Target, a putative phage protein from Gluconobacter: MSDRRWQPLSLAARAIWLGLTDVGDVVPTIRAPGRSGATPDEIARYLGADVEAVRGSMPELVQCGVLEAVGAGYRLASY

Starting antibody Fv: VH: QVQLVQSGAEVKKPGESVKVSCKASGYTLSAYLMHWVRQAPGQGLEWMGWIFAFEDLTQYNEKFKGRVTITADKSTSTAYMELSSLRSEDTAVYYCARLNINSGYWGQGTTVTVSS VL: DIQMTQSPSSLSASVGDRVTITCKASQNIYSRLAWYQQKPGKAPKLLISSASSLQSGVPSRFSGSGSGTDFTLTISSLQPEDFATYFCQQNSSTPYTFGQGTKVEIK

Predicted starting complex, target first:
């Protein structure tokens, strides 16, 4: 909540970010430094979310440095 | 090193179209939003839109509704901005820029002059 | 659309002066404000991101402050190379918008 990247995000983008930090402990593609991250379809399945809502939120999350696009998908950005 | 190199200056007549290219190097073009911003002579900066080629998403400033098209070619690492139905008030320097909340990389600018 | 009102539109100052430029947003933009420097014939250069974060390689005499709607760029001791036009830009919501600019001339 105190992260400067949090407050400007839409509610959908915030929900995806929280969900991915929760899922990242058990889903290799979210945390793996491999050739590819999790696709929007995989993210939607893991979070029980609408895939179009996931896709639509990716520009915000990439723009603010929360996610990075790798291969065909996304992972939480390394800090 | 991130580098954005734009196509050369253009002189156009009213009613024509212009297409400006922006070749990106030093990073994967599709992985970041590419913005287009213009600046009329002696004026401030005006945001035109962005493309996120990873998802094939675009967003445009409604001021340019229907006249601007932003595209990207991943295989050549090049983004494009096309502005149609040109008017004299479209005379400006057009910039591509990779912008996020913490950084900004800009092309050198492309001067487009629209005169009758 | 969020309007960015920047003041003053121009100023003249002597080397060593403290210069303050203000920028007001028509609605809350949190800290989603950038300050740019632009010299004639050049692309804008990012000085400050997120209202107060100084970019790498930018002299420490530049600083930014504010949040919400009222923002300030300060140059603590003006140098000859600071002759330029300065713009604020909000990146809270599209269309992203810029202030009209402040031209700083060295006296």
């Amino acid at each position: 909540m105190s992260d400067r990247r949090w407050q400007p995000l839409s509610l959908a983008a915030r929900a995806i970010w929280l969900g991915l930090t929760d899922v990242g402990d058990v889903v290799p593609t979210i945390r793996a430094p491999g050739r590819s991250g999790a696709t929007p379809d995989e993210i939607a399945r893991y979070l029980g979310a609408d895939v179009e809502a996931v896709r639509g939120s990716m520009p915000e999350l990439v723009q603010c440095g929360v996610l990075e696009a790798v291969g065909a998908g996304y992972r939480l950005a390394s800090y | 090193q991130v580098q954005l190199v734009q196509s050369g200056a253009e002189v156009k007549k009213p009613g024509e179209s212009v297409k400006v290219s922006c070749k990106a190097s030093g990073y994967t073009l599709s992985a970041y939003l590419m913005h287009w911003v213009r600046q009329a002579p002696g004026q401030g900066l005006e945001w035109m839109g962005w493309i996120f080629a990873f998802e094939d998403l675009t967003q445009y400033n409604e001021k340019f509704k229907g006249r601007v098209t932003i595209t990207a070619d991943k295989s050549t690492s090049t983004a494009y901005m096309e502005l149609s139905s040109l008017r004299s008030e479209d005379t400006a320097v057009y910039y591509c820029a990779r912008l996020n909340i913490n950084s900004g990389y800009w092309g050198q600018g492309t001067t487009v002059t629209v005169s009758s | 659309d969020i309007q960015m009102t920047q003041s003053p539109s121009s100023l003249s100052a002597s080397v060593g002066d403290r210069v303050t430029i203000t920028c007001k947003a028509s609605q809350n933009i949190y800290s989603r404000l950038a300050w740019y420097q632009q010299k004639p014939g050049k692309a804008p250069k990012l000085l400050i991101s997120s209202a107060s974060s100084l970019q790498s390689g930018v002299p420490s005499r530049f600083s930014g402050s504010g949040s919400g709607t009222d923002f300030t760029l300060t140059i603590s001791s003006l140098q000859p190379e600071d002759f330029a036009t300065y713009f604020c830009q909000q990146n809270s919501s599209t269309p992203y918008t810029f202030g009209q600019g402040t031209k700083v001339e060295i006296k």

The site spans a target helix carrying R55, M58, P59, V62, Q63 and C64, a turn and its flanking strands from A69 to Y74, and a loop near the N-terminus that includes Q7 and P8. The antibody's heavy chain (HC) covers the helix and turn, while its light chain (LC) meets the loop. Numbering runs sequentially along each chain and follows no antibody scheme. Every structure here is a model, and every binding outcome is predicted from those models, not measured.

What happens with HC L33→Y/F54→Y? The calculation strongly disfavors it. In the starting design, HC L33 rests on target P59, and HC F54 lies along the target turn. With both tyrosines in place, the model cannot settle on a binding position. A bulky ring at HC 33 may crowd the helix, though either mutation could be responsible. The starting sequence remains the working design.

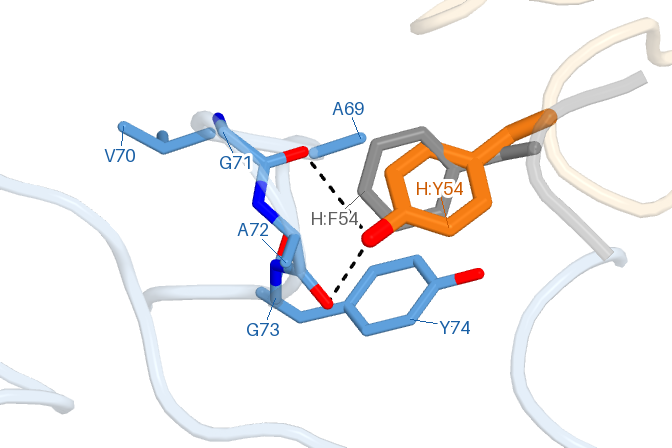
HC F54→Y beside target A69 to Y74, with the old side chain gray, the new one orange and target residues blue, as in all the close-ups. Each close-up shows one of several predicted models, with close polar atoms joined by dashes; only those that persist from model to model count as bonds in the text.

How does HC L33→F/F52→G fare? This pair is heavily disfavored, and no reliable complex emerges. HC F52, in CDR-H2, normally sits against target M58, P59, V62 and Y74, a largely hydrophobic patch. Glycine leaves no side chain to cover that patch, and a larger residue at HC 33 evidently does not compensate.

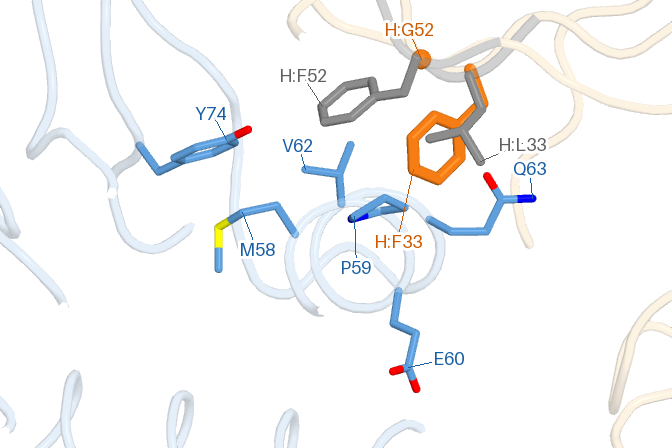
HC L33→F/F52→G laid onto the earlier design's pose, near target M58, P59, V62, Q63 and Y74.

What about HC A31→N/F52→W/F54→L? The calculation comes down firmly against it, leaving the antibody's placement uncertain. HC A31 only grazes target V62 and A69, so the two phenylalanines have more contact to lose. Tryptophan may be too large for the patch under HC 52, while leucine changes the shape presented to the turn. The effects cannot be separated here.

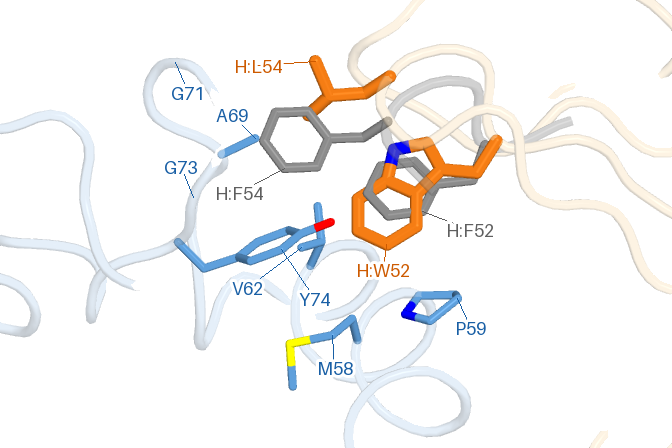
HC F52→W/F54→L with target M58, P59, V62, A69, G71, G73 and Y74.

Where does HC L33→E/F52→I with LC S50→Y lead? To a strongly disfavored design with no dependable binding position. Glutamate brings a charge to where HC L33 met the nonpolar ring of target P59, and isoleucine replaces a broad aromatic face with a short, branched one. Both plausibly spoil the fit. LC S50 only brushed target R4, and the tyrosine's effect there is unknown.

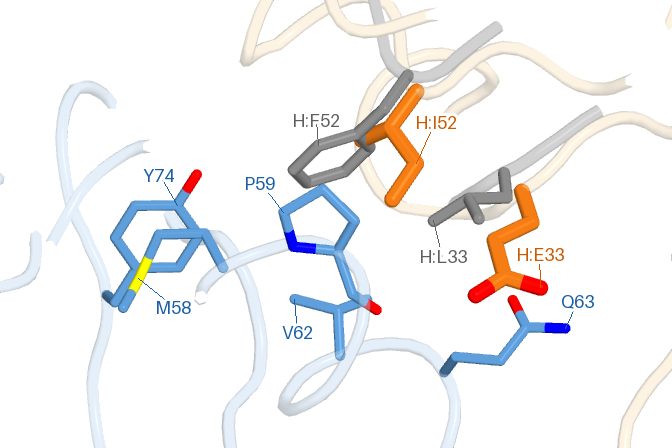
HC L33→E/F52→I laid onto the earlier design's pose, near target M58, P59, V62, Q63 and Y74.

What does the calculation make of HC W50→S/L57→E/L99→V? It disfavors the design by a wide margin and finds no convincing complex. HC W50 and L57 both press against target P59, so a small polar residue and a charged one would strip away much of the proline's hydrophobic cover. HC L99 hydrogen-bonds to target Q63 through its backbone, which valine could in principle still do.

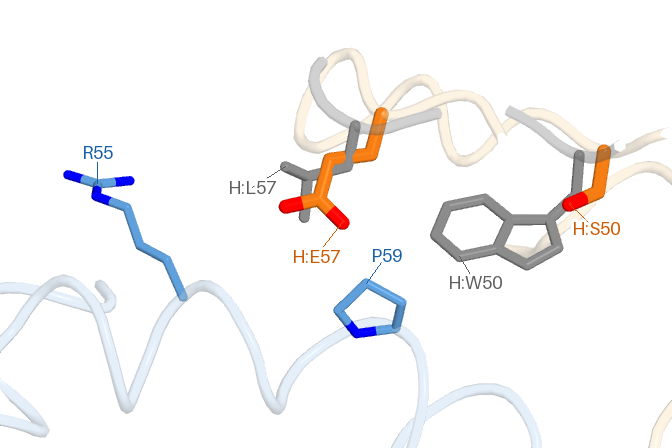
HC W50→S/L57→E with target R55 and P59.

And HC I101→F with LC A51→F/S93→F? This design is favored. In CDR-H3, HC F101 keeps the backbone-to-backbone hydrogen bond with target Q63 and extends its packing from target C64 to G65. LC F93 reaches target P8, where serine made no lasting contact, and HC L33 now also meets target Q63. LC 51 stays off the target. Aromatic rings stack well on proline and on exposed glycine backbone, which may explain the gain. All three mutations enter the working design.

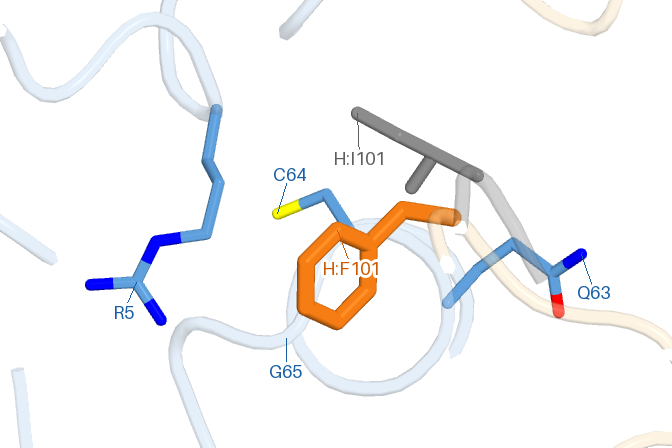
HC I101→F with target R5, Q63, C64 and G65.

How does HC E55→Y/N100→H compare? It is sharply disfavored, and the model loses its hold on the complex. HC E55 forms a salt bridge with target R55 and a hydrogen bond with target Y74, while HC N100 lies against target Q63. Tyrosine cannot supply the negative charge, so the lost salt bridge is a reasonable suspect.

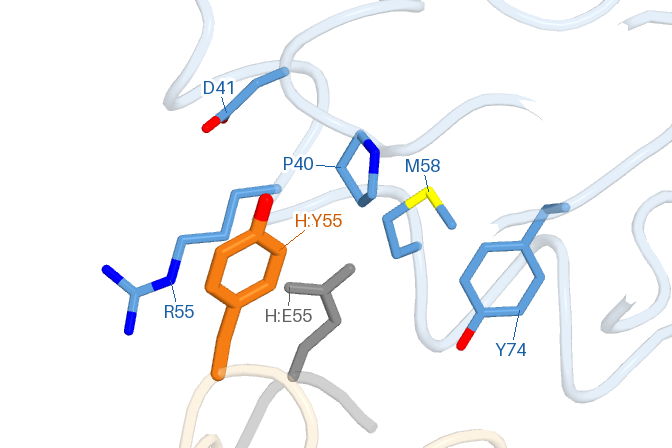
HC E55→Y with target P40, D41, R55, M58 and Y74.

What follows from HC W50→I with LC S31→H/Y96→T? The calculation strongly disfavors the combination. HC I50 no longer reaches target P59, and LC T96 gives up the tyrosine's faint contact with target Q63. LC H31 touches target R4, as serine did. The hydrogen bonds from HC H35 and L99 to target Q63 also disappear, suggesting that one or both large aromatics help hold the helix in position.

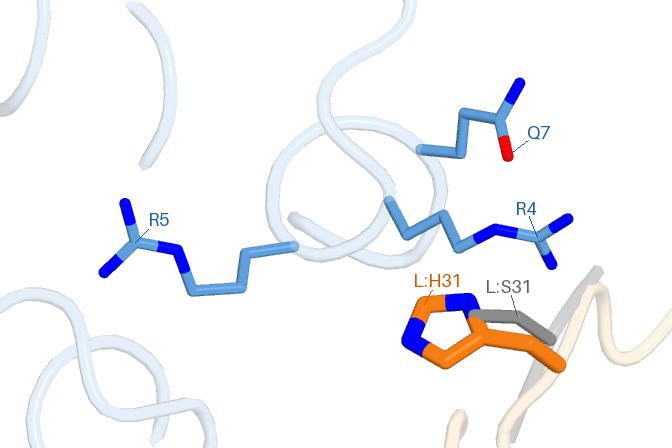
LC S31→H with target R4, R5 and Q7.

What about LC Y30→T/F93→L? This one is heavily disfavored too. LC Y30, in CDR-L1, had covered target Q7 and P8, but threonine only skims Q7. LC L93 loses steady contact with target P8. With both rings gone, the proline is probably left poorly covered, even though leucine is itself hydrophobic.

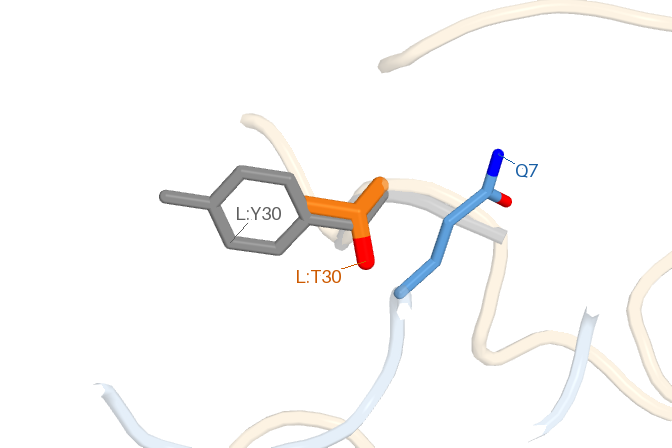
LC Y30→T beside target Q7, with the old binder laid onto the new pose.

How does HC F54→K/N100→H turn out? The calculation favors it. HC K54 still lies against target A69, G73 and Y74, and adds hydrogen bonds to the backbone of target G71, A72 and G73. Lysine suits such a turn, offering a hydrocarbon stem for packing and an amino group for exposed carbonyls. HC H100 keeps target Q63 and adds V62. Its presence in a favored design points to HC E55→Y as the likelier problem in the earlier pairing. Both new residues are carried forward.

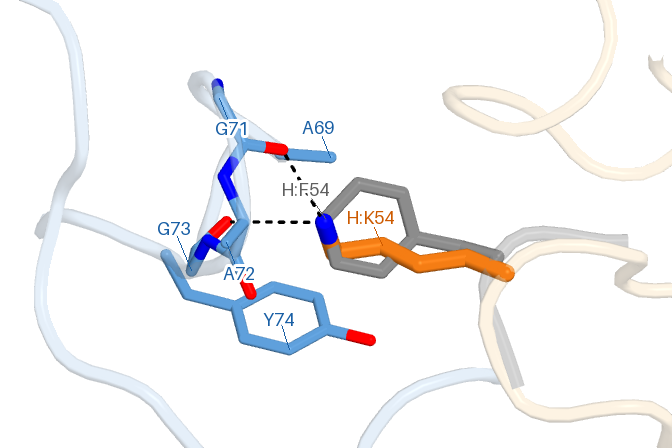
HC F54→K with target A69, G71, A72, G73 and Y74.

What comes of HC A31→N with LC Y30→W/R32→L? The design is favored. HC N31 makes firmer contact with target A69, and LC W30 spreads a larger ring over target Q7 and P8. LC L32 keeps target P8 and picks up R5, which HC F101 now reaches too. Removing a positive charge near the target's R4 and R5 may let the loop sit closer. HC K54 loses its bond to target A72, apparently an affordable cost. This becomes the working design, with the credit shared among its mutations.

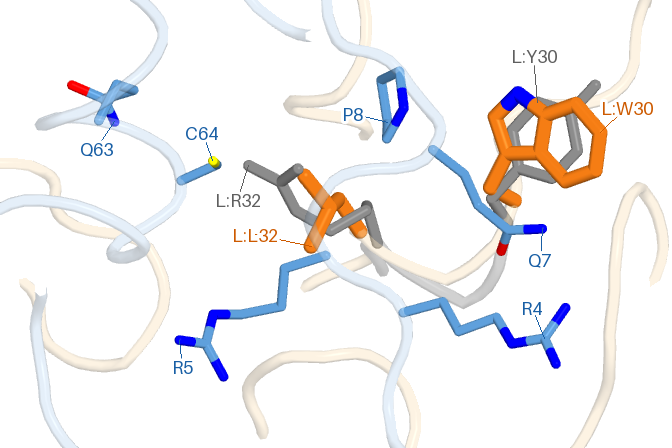
LC Y30→W/R32→L with target R4, R5, Q7, P8, Q63 and C64.

Where does HC N31→K/L33→F land? It is strongly disfavored, with no trustworthy placement on the target. The mutations disturb HC N31 at target A69 and HC L33 at target P59 and Q63. Aromatic residues at HC 33 have repeatedly accompanied this result, which suggests limited room, although each came with another mutation.

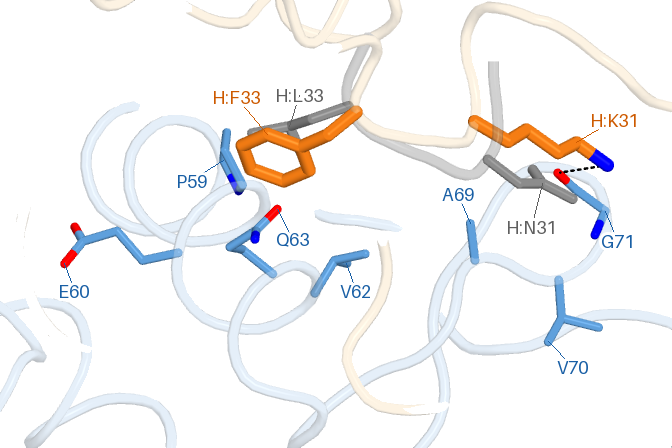
HC N31→K/L33→F with target P59, E60, V62, Q63, A69, V70 and G71.

What about LC S52→G/S92→I/T94→A? The calculation disfavors it, though less severely. LC I92 meets target P8 just as serine did, and LC 52 and 94 have no lasting target contact before or after. Elsewhere, LC F51 takes over from LC L32 at target R5, and HC H100 trades packing on target V62 for a hydrogen bond to its backbone. These exchanges do not clearly explain the decline.

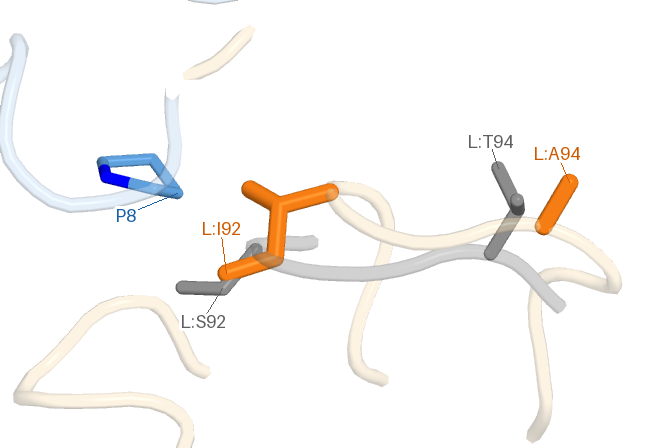
LC S92→I/T94→A with target P8.

How does HC T58→I with LC S92→I/Y96→F do? It is disfavored by a large margin, although the contacts hardly move. HC 58 stays clear of the target, LC I92 still meets target P8, and LC F96 loses only a glancing touch on target Q63. The tyrosine hydroxyl may matter more than that touch implies, but the cause remains unclear.

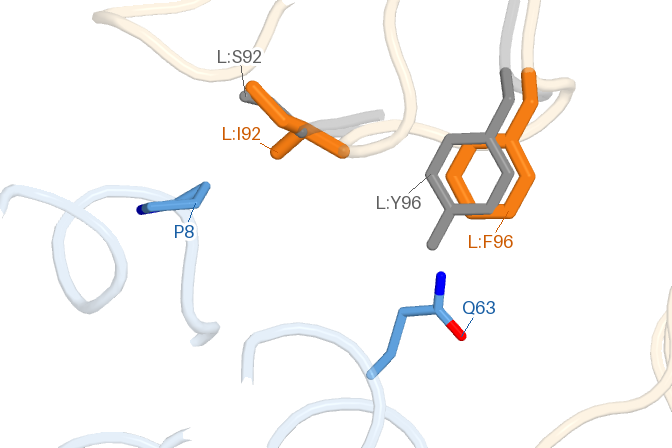
LC S92→I/Y96→F with target P8 and Q63.

What happens with HC L33→K/L57→M? The calculation strongly disfavors it and cannot position the antibody with confidence. Both leucines had flanked target P59, with HC L33 also meeting Q63. Methionine stays nonpolar, so the more likely difficulty is burying lysine's charge against the helix.

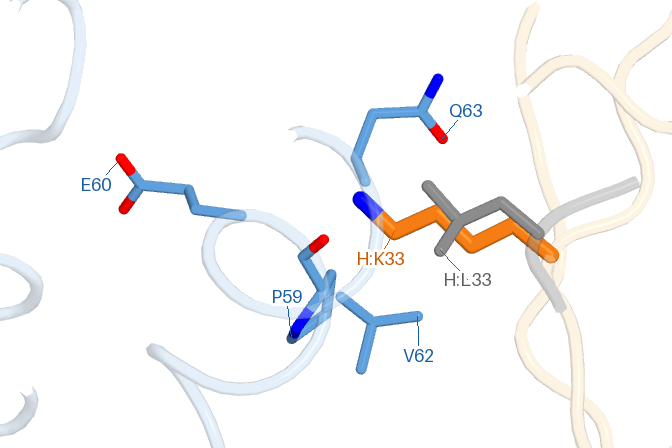
HC L33→K/L57→M's lysine laid onto the earlier design's pose, near target P59, E60, V62 and Q63.

And HC L57→S with LC L32→E/Y96→D? This design is disfavored. HC S57 scarcely reaches target P59, LC E32 only grazes target R4 and P8, and LC D96 loses touch with target Q63. LC S92 and F93 also come away from target P8. New contacts from HC E55 to target M58 and from LC W30 to target Q7 do not make up the difference. Despite the nearby target arginines, the glutamate forms no salt bridge, so nonpolar packing seems more useful at LC 32.

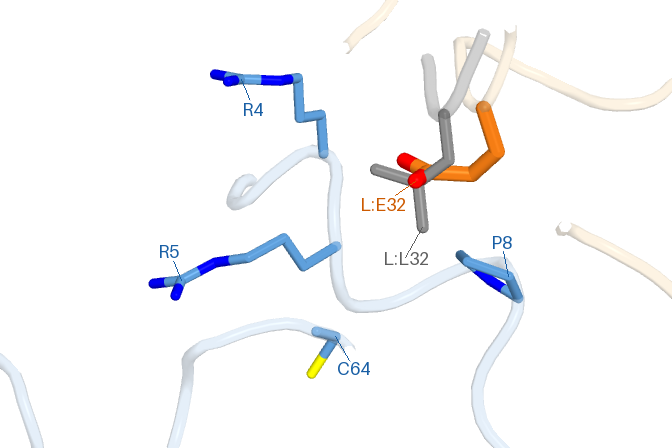
LC L32→E with target R4, R5, P8 and C64.

What does HC L33→M/K54→R with LC S92→G bring? A strongly disfavored result. HC M33 keeps target P59 and Q63, and HC R54 adds hydrogen bonds to target Y74 and the backbone of A72 and G73. However, LC G92 is left just brushing target P8. LC W30 loses that proline, HC F101 loses target R5, and HC H100 swaps packing on target V62 for a backbone hydrogen bond. The looser packing may outweigh the extra bonds, though no single mutation can be blamed.

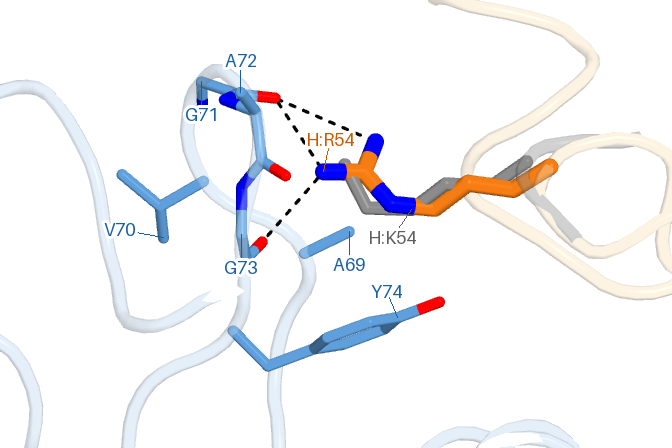
HC K54→R with target A69 to Y74.

The best design overall carries HC A31→N/F54→K/N100→H/I101→F and LC Y30→W/R32→L/A51→F/S93→F. The calculation favors it greatly over the start and models its interface with confidence.

Final sequence: VH: QVQLVQSGAEVKKPGESVKVSCKASGYTLSNYLMHWVRQAPGQGLEWMGWIFAKEDLTQYNEKFKGRVTITADKSTSTAYMELSSLRSEDTAVYYCARLHFNSGYWGQGTTVTVSS VL: DIQMTQSPSSLSASVGDRVTITCKASQNIWSLLAWYQQKPGKAPKLLISSFSSLQSGVPSRFSGSGSGTDFTLTISSLQPEDFATYFCQQNSFTPYTFGQGTKVEIK

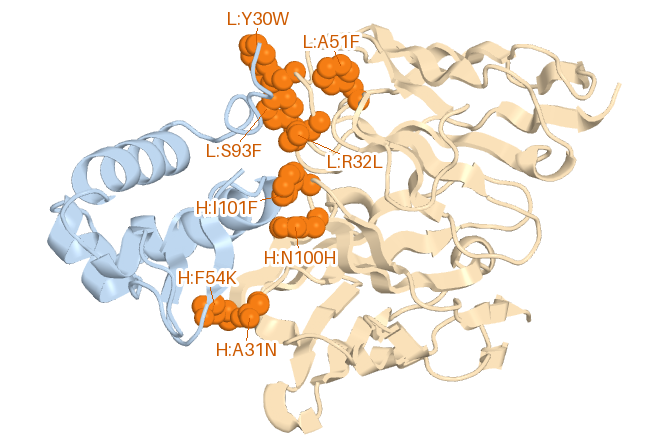
The whole final complex, with the target pale blue, the binder pale orange and side chains that differ from the start shown as orange spheres.

For this target, the predictions favor a close hydrophobic fit around the helix: leucines at HC 33 and 57 and tryptophan at HC 50 on target P59, with HC F52 covering the adjoining patch. Target Q63 takes hydrogen bonds from HC H35 and the CDR-H3 backbone, with HC H100 and F101 packing alongside. Charge is favored where it has a partner, as with HC E55 at target R55 and HC K54 at the backbone of the turn. Around target P8, the predictions prefer aromatics at LC 30 and 93, leucine at LC 32 and the original serine at LC 92.

They argue against aromatic or charged residues at HC 33, replacing HC W50, F52 or E55, and thinning the cover over either proline. LC Y96 also looks worth keeping despite its slight contact. Since the mutations always came in groups, each of these preferences is an inference from the pattern across designs.